# Nanobody mutations at a helical face of FlgN

The binding site on the bacterial flagellar protein FlgN posed a problem of mixed chemistry. Leucines, a valine and a tryptophan lay among lysines, an arginine and acidic residues on a mostly helical surface. A binder had to cover the nonpolar groups while accommodating their charged neighbours, for which losing contact with water is costly.

Target sequence: MSDALVDKLLESFDELDRCIAVTKEVLGNKKGVPEDVVSRVNQYSDIVSKQRSLAEELRSHITGQNWSEVARHVKLINGLSTMIRDDAQAILSGAYNTVSSEKAEELLS

Starting nanobody (VHH): QVKLQESGGGLVQPGESLTLSCAVSVRLSSISETGWYRQAPGKQREMVASIARNGLEIYLDSVKGRFTVSRDNTKNTVKLQMNSLKPEDTAIYYCNAAFFRRGEVEDYWGQGTQVTVSS

This is the structural model for those sequences.
């Protein structure tokens, strides 16, 4: 019953993981990257891990017809995804002139 | 500050279609998720369909294949195409926009539009 909704969210996390991996690779090829940027990007995987946990909790809320919790979880998941994608795009745009950024733009667009 | 205005509700017979529209007072690109919720008398408000900024669409199982959510960033509108309507779809339908600010979700609601499917 709830598997289709959760499956779509899990697929989006796979896409987000690929975005994070590209961002980390771009940063790893640069020298002098500010520590706060590196630290922030390193935290993205933990955030996606928490998103996966929220998506798994969603199964029980859907089964129990707890629609307010379903909505709250979905909004939080999508909000976190938006934050990560916006931050990654800003970082990659700043690295556009120094690294293979055409592939990164394709993944982010 | 953020305003949402629904339109397109009404009374229809089973099997008919309606299109709900929601005008949003801010750019859709600044919103992390928009969607449609409904509430029938005596029941909890439930998510019917949502569309995230990255285009991910999510539907309540009972409407999947019959309802389609969409957005037009140029016109700042969110729409819900409702096909093959059933009496069980009778409810007040609300447009919702959710922002993610300072690590928290902030959402805004329209006033709602009534959809009635005669039995």
């Amino acid at each position: 019953m709830s598997d289709a909704l959760v499956d779509k969210l899990l697929e989006s996390f796979d896409e987000l993981d690929r975005c994070i991996a590209v961002t980390k690779e771009v940063l790893g090829n640069k020298k002098g990257v500010p520590e706060d940027v590196v630290s922030r990007v390193n935290q993205y995987s933990d955030i996606v891990s928490k998103q996966r946990s929220l998506a798994e909790e969603l199964r029980s809320h859907i089964t129990g017809q707890n629609w307010s919790e379903v909505a709250r979880h979905v909004k939080l998941i999508n909000g976190l995804s938006t934050m990560i994608r916006d931050d990654a795009q800003a970082i990659l745009s700043g690295a556009y002139n120094t690294v293979s950024s055409e592939k990164a733009e394709e993944l982010l667009s | 500050q953020v305003k949402l205005q629904e339109s397109g509700g009404g009374l229809v017979q089973p099997g008919e279609s309606l299109t709900l529209s929601c005008a949003v007072s801010v750019r859709l690109s600044s919103i992390s998720e928009t969607g449609w919720y409904r509430q029938a008398p005596g029941k909890q408000r439930e998510m019917v369909a949502s569309i995230a900024r990255n285009g991910l669409e999510i539907y309540l199982d009972s409407v999947k294949g019959r309802f389609t959510v969409s957005r037009d960033n140029t016109k700042n509108t969110v729409k819900l195409q409702m096909n093959s309507l059933k009496p069980e779809d009778t409810a007040i339908y609300y447009c919702n926009a959710a922002f993610f600010r300072r690590g928290e979700v902030e959402d805004y609601w329209g006033q709602g539009t009534q959809v009635t499917v005669s039995s």

Nothing was measured in the laboratory: every structure and every effect came from computational prediction. Residues were numbered sequentially along each chain, without an antibody numbering scheme. All mutations were in the binder, and each design was made from and compared with the current lead, initially the starting nanobody.

## CDR2 and the neighbouring loops

The first design carried S50G/L56F in CDR2. S50 had grazed target V74, and L56 had rested against target K8. Predicted binding deteriorated sharply, and the lead was kept. No reliable pose emerged. Glycine may have loosened the strand, or the aromatic ring may have fitted poorly, but the effects could not be separated.

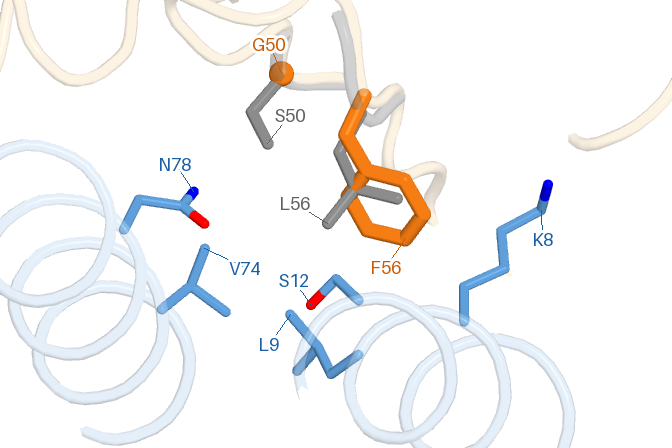
S50G/L56F laid onto the lead's pose near target K8 and V74, with old side chains in gray, new ones in orange and target residues in blue. These views use one predicted model apiece and draw its polar contacts as dashes; the text counts only contacts that most of the models share.

I58V/F100L shortened two hydrophobic side chains. I58 in CDR2 had packed against target L5, L9 and V74, and F100 in CDR3 against target L76, G79, L80 and M83. The predicted result was weaker binding, so neither mutation was retained. V58 reached only L5, and L100 lost M83. Reduced nonpolar coverage at either position could have outweighed the contacts gained elsewhere.

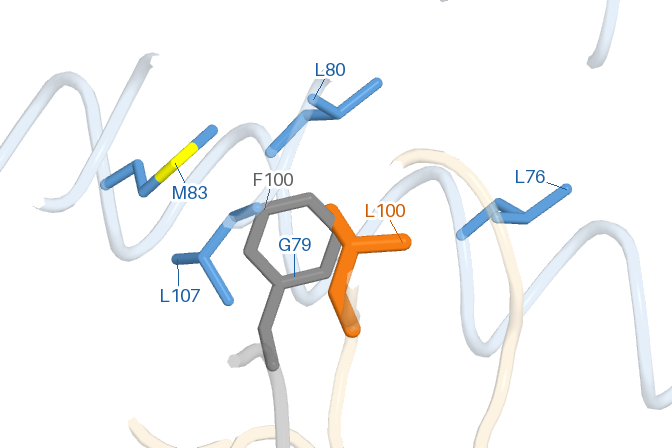
F100L with target L76, G79, L80 and M83.

In E33Q/N54T, the CDR1 residue E33 had lain against target K75 and hydrogen-bonded to target N78, while N54 in CDR2 had only brushed target R85. The variant was predicted to bind far more loosely and was dropped. It could not be placed with confidence, leaving unclear whether the lost charge, the branched threonine or both were responsible.

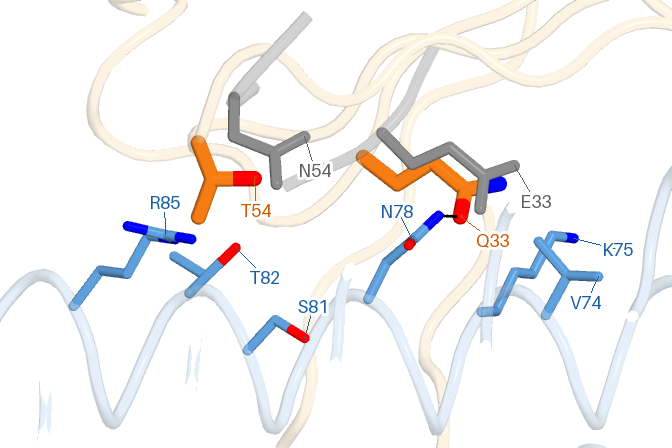
E33Q/N54T with target K75, N78 and R85.

R53K/L56R altered the CDR2 salt bridge from R53 to target D86 and the contact of L56 with target K8. With both mutations, the binder was expected to bind much worse, and the lead stood. There was no dependable pose. Lysine may have reproduced arginine's pairing poorly, or R56 may have been repelled by K8.

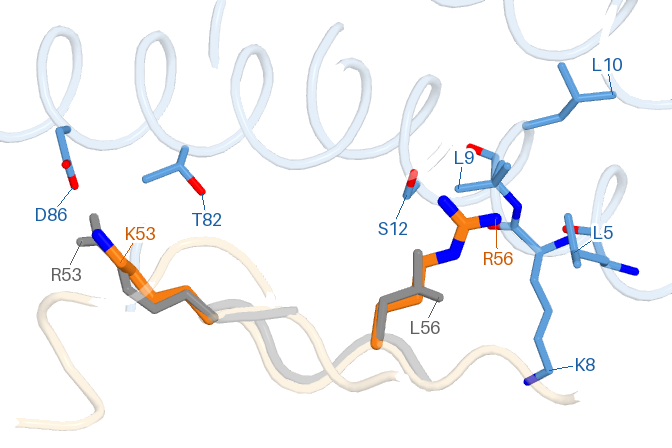
R53K/L56R laid onto the lead's pose near target K8 and D86.

S50V/F100M replaced the serine at the margin of target V74 and the phenylalanine covering target L76, G79, L80 and M83. The variant gained predicted affinity and became the current lead. V50 still only grazed V74, and M100 kept all of phenylalanine's partners except M83. Binder M47 now packed against V74 in place of I58, and binder Y37 added packing against target K75. Valine's preference for strands or methionine's flexibility may have helped seat the interface, but neither mutation was tested alone.

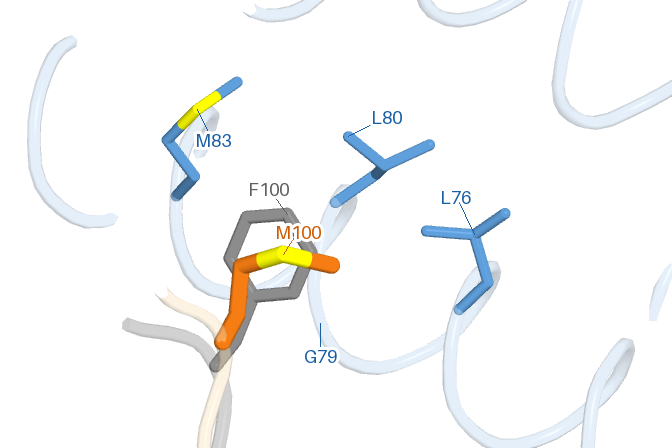
F100M with target L76, G79, L80 and M83.

## CDR3 and the central helix

G103K placed a charged side chain in CDR3, where glycine had made marginal contact with target L107. Predicted binding held steady, and the lead was unchanged. K103 found no persistent partner and probably remained in solvent.

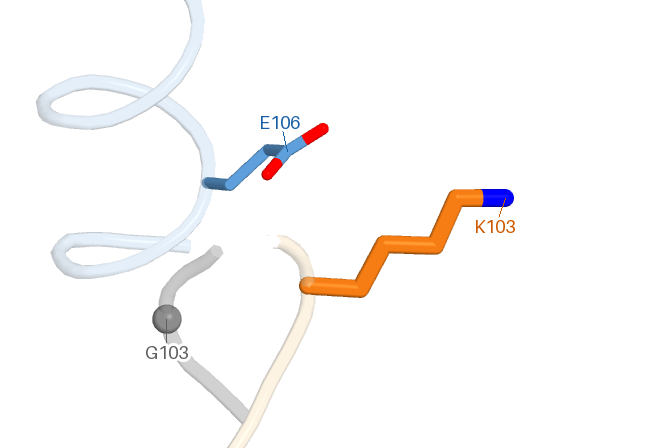
G103K near target E106, with the previous binder laid onto the new pose.

E33N shortened and neutralized the residue that had touched target K75 and hydrogen-bonded to target N78. The prediction was little or no change in binding, and the mutation was not adopted. N33 lost the K75 contact but kept the hydrogen bond and packed against N78. A negative charge therefore seemed dispensable here, suggesting that charge loss alone did not explain the E33Q/N54T result.

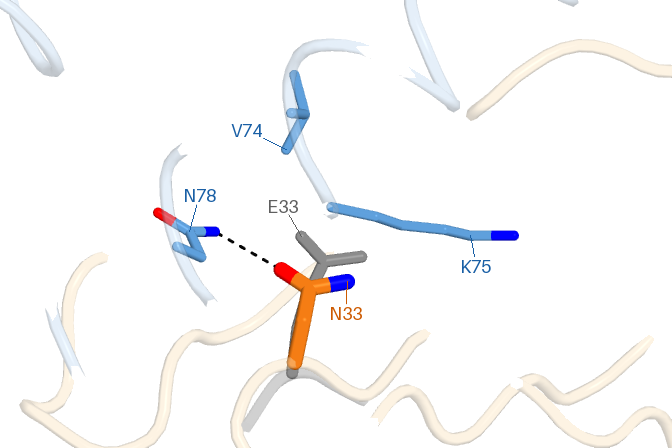
E33N with target V74, K75 and N78.

G103Y put an aromatic ring at the glycine bordering target L107. The variant was modelled to bind about as tightly as the current lead, which was kept. Y103 packed against target M83, while binder L60 lost contact with target W67. Tolerance of both lysine and tyrosine suggested an open, peripheral position.

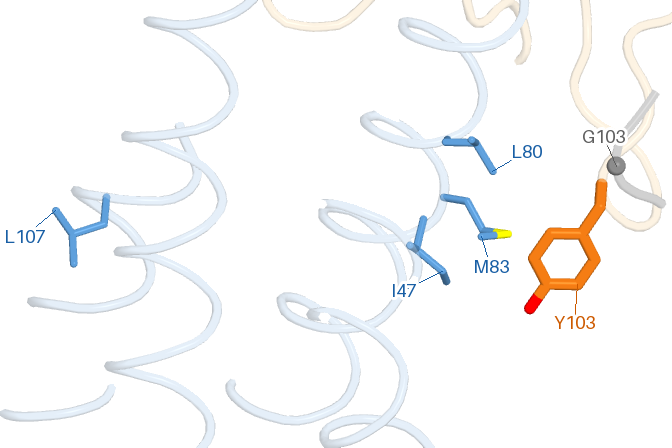
G103Y with target L80, M83 and L107.

D107N removed the charge from the CDR3 aspartate that had formed a salt bridge with target K75. With this mutation, the binder was expected to bind far worse, and it was set aside. N107 still touched K75, but the salt bridge was gone and the pose shifted. In the binder's framework, Q44 and E46 lost their contacts with target W67, and M47 lost target V74. Because asparagine nearly matches aspartate in size, the charge pair itself probably anchored the orientation.

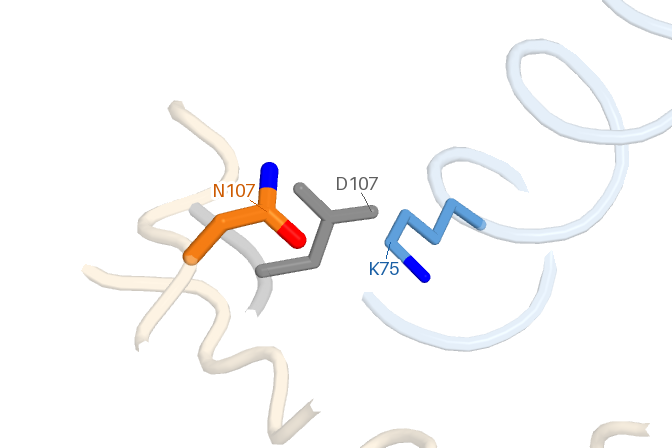
D107N with target K75.

A52I enlarged a CDR2 alanine that had sat against target N78. The variant lost much of its predicted affinity and was discarded. No credible pose was obtained, plausibly because a branched side chain could not fit where a methyl group had already reached the helix.

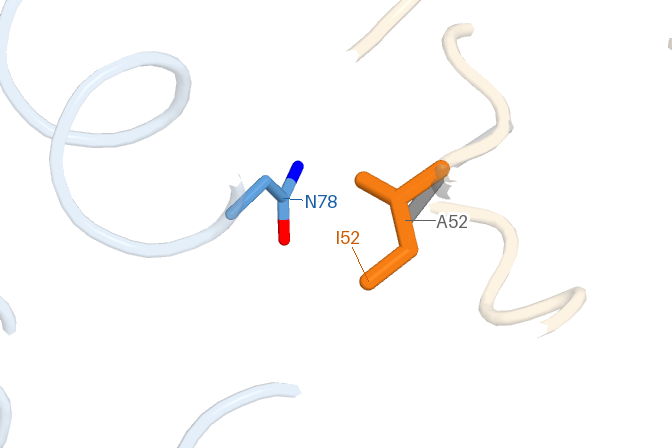
A52I laid onto the lead's pose beside target N78.

S32R/V105L enlarged S32 in CDR1, which had touched target T82, and V105 in CDR3, which had packed against target K75 and L76. Predicted binding deteriorated greatly, leaving the lead in place. The pose was uncertain. Crowding at either position was possible, as was an unfavorable effect of the added positive charge.

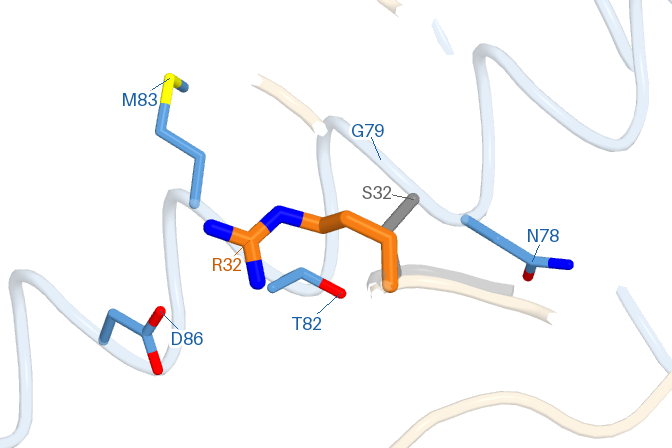
S32R laid onto the lead's pose near target N78, T82 and D86.

## The N-terminal helix and the surroundings of target K75

Y59E introduced an acid in CDR2, where tyrosine had made only glancing contact with target L5. The predicted outcome was better binding, and the design, now S50V/Y59E/F100M, became the current lead. E59 formed a salt bridge with target K8. The gain probably came from exchanging a little-used ring for a charge complementary to the nearby lysine.

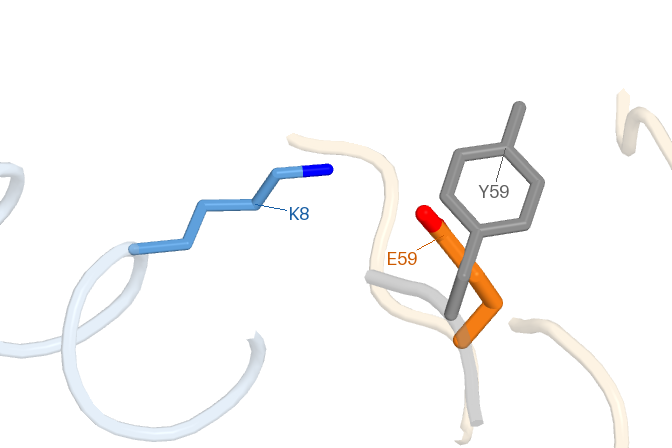
Y59E with target K8.

A98V added two methyl groups to a CDR3 alanine that had lain against target K75. The variant was predicted to bind far more loosely and was not kept. It gave no trustworthy pose. Even this modest bulk may have displaced the lysine from its polar partners.

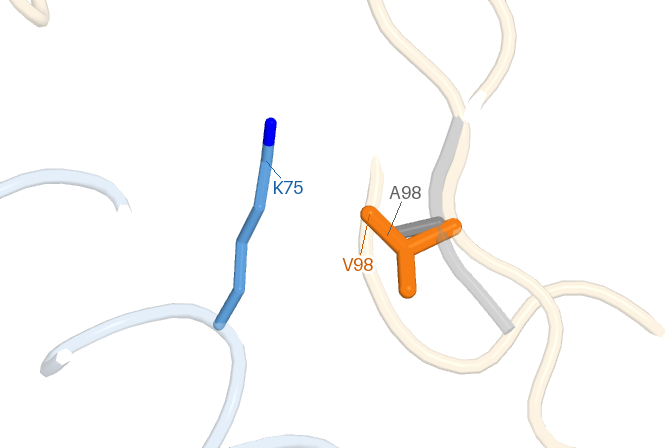
A98V laid onto the lead's pose beside target K75.

N96W replaced the CDR3 asparagine that had hydrogen-bonded to target K75. With tryptophan there, the binder was expected to bind much worse, and the lead remained. No pose was well supported. The indole lacked asparagine's acceptor oxygen and was probably also too large for the space around the lysine.

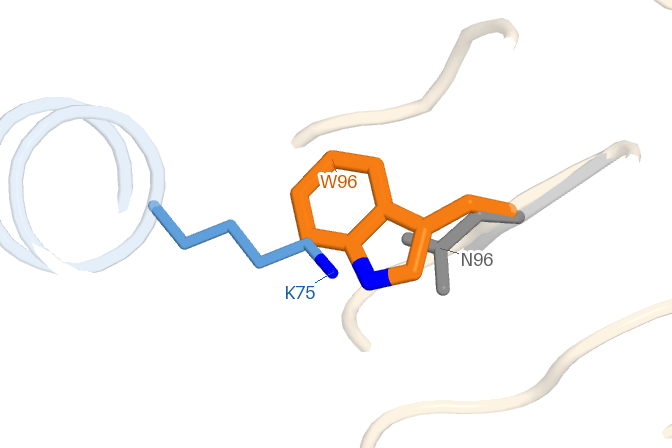
N96W laid onto the lead's pose beside target K75.

S32H/I58W placed rings at S32, next to target T82, and at I58, which had packed against target L5 and L9. The variant suffered a large loss of predicted affinity and was dropped. Its placement was unresolved, and either ring might have obstructed close approach to the helices.

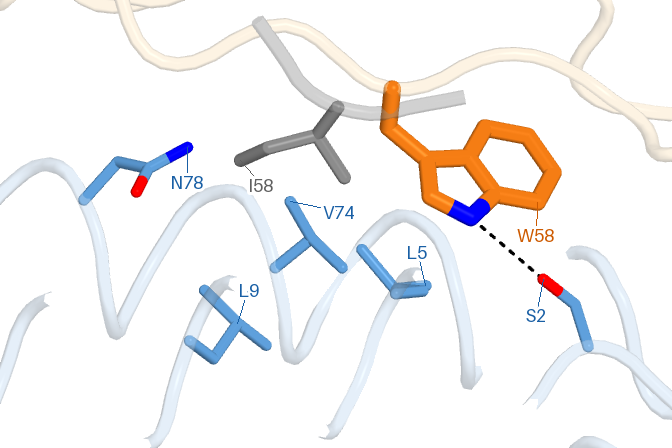
I58W with target L5, L9 and V74.

## The leucine patches and their borders

M100L changed the methionine lying across target L76, G79 and L80. Predicted binding held steady, and methionine was retained. L100 kept G79 and L80 but lost L76, and binder Y37 lost its hydrogen bond to target K75. This tolerance pointed to I58V as the likelier liability in I58V/F100L, although the backgrounds differed.

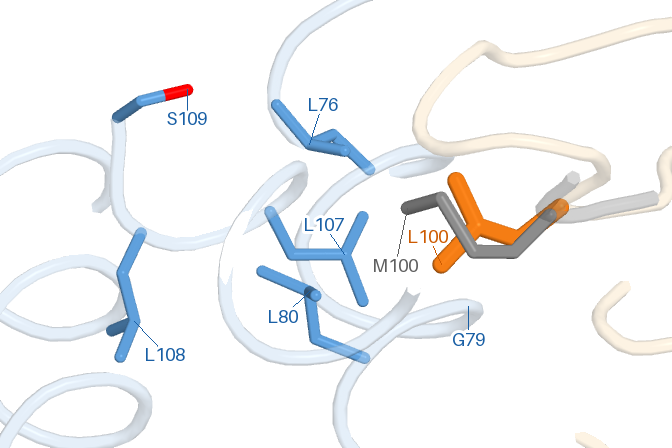
M100L with target L76, G79 and L80.

M100W offered a larger side chain to the same target residues, L76, G79 and L80. Again, computed binding was essentially unchanged, and the lead was kept. W100 covered all three and reached target M83, while binder E33 gained a salt bridge with target K75. The patch appeared open enough for varied hydrophobic shapes, but the extra contacts brought no evident benefit.

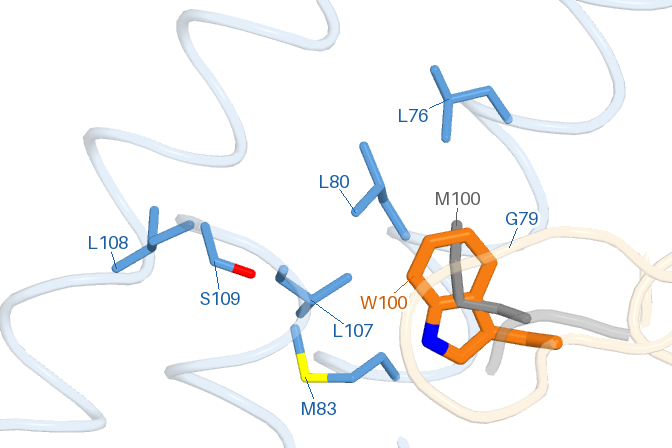
M100W with target L76, G79, L80 and M83.

S32R/A98E introduced charges at the serine touching target T82 and the alanine touching target K75. The variant was modelled to bind far more loosely and was rejected. No convincing pose was found. Although glutamate could in principle pair with K75, it may have been too large, as valine had appeared to be. S32R could equally have been responsible.

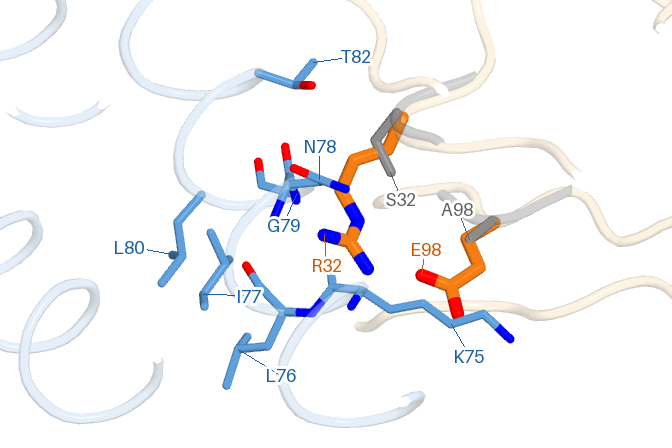
S32R/A98E laid onto the lead's pose near target K75 and T82.

L56F was then tested alone, at the leucine resting against target K8. With this mutation, the binder was expected to bind worse, so leucine stayed. F56 touched target K8, L9 and S12, and this wider contact did not explain the decline. The loss was smaller than for S50G/L56F, hinting that S50G had contributed there, albeit in a different background.

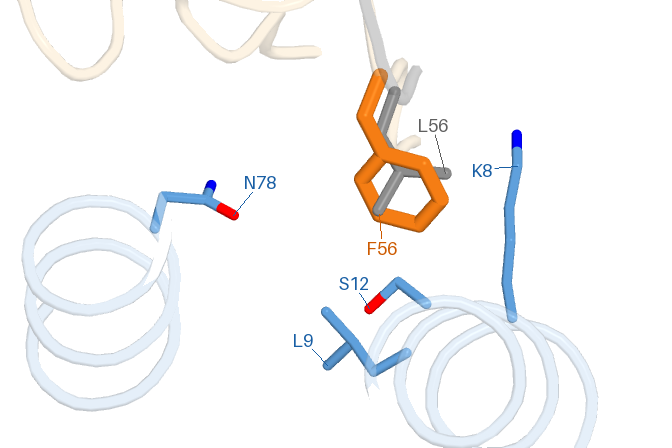
L56F with target K8, L9 and S12.

## What the predictions favored at this site

The best design overall was S50V/Y59E/F100M. Its modelled interface was confident, and its predicted binding was far better than that of the starting nanobody.

Final sequence: QVKLQESGGGLVQPGESLTLSCAVSVRLSSISETGWYRQAPGKQREMVAVIARNGLEIELDSVKGRFTVSRDNTKNTVKLQMNSLKPEDTAIYYCNAAFMRRGEVEDYWGQGTQVTVSS

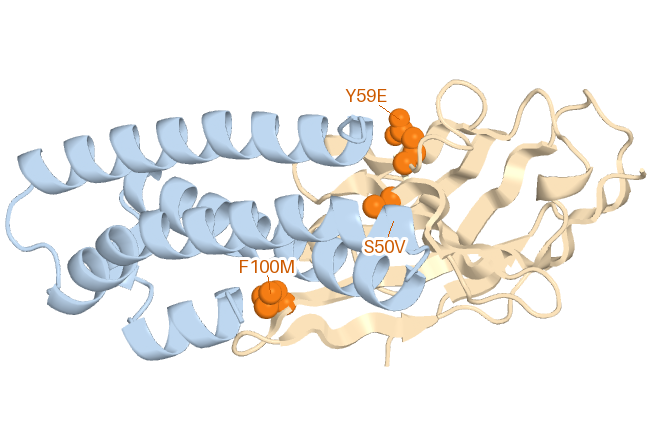
The final complex, with the target in pale blue, the binder in pale orange and the side chains changed by S50V/Y59E/F100M as orange spheres.

The predictions favored a close, polar fit around target K75: an acid at binder position 107, hydrogen bonds from binder N96 and Y37, and a small alanine at 98. Beside target N78, they favored alanine at binder position 52 and accepted either glutamate or asparagine as the hydrogen-bonding residue at 33.

On the target's N-terminal helix, they favored an acid at binder position 59 to pair with K8, with leucine at 56 and isoleucine at 58 supplying aliphatic packing. Target L76, G79 and L80 accepted methionine, leucine or tryptophan at binder position 100, while valine at 50 was supported only jointly with F100M. Binder R53 paired with target D86, and the framework contacted target W67 and V74, but these interactions were not tested in isolation.

The changes to avoid were neutralizing binder D107, enlarging A52, N96 or A98, and placing phenylalanine at 56. Larger residues at binder position 32 were also suspect, although they appeared only in double mutants. Added contact alone did not improve predicted binding, and the one gain traceable to a single mutation came with a new salt bridge to a target lysine.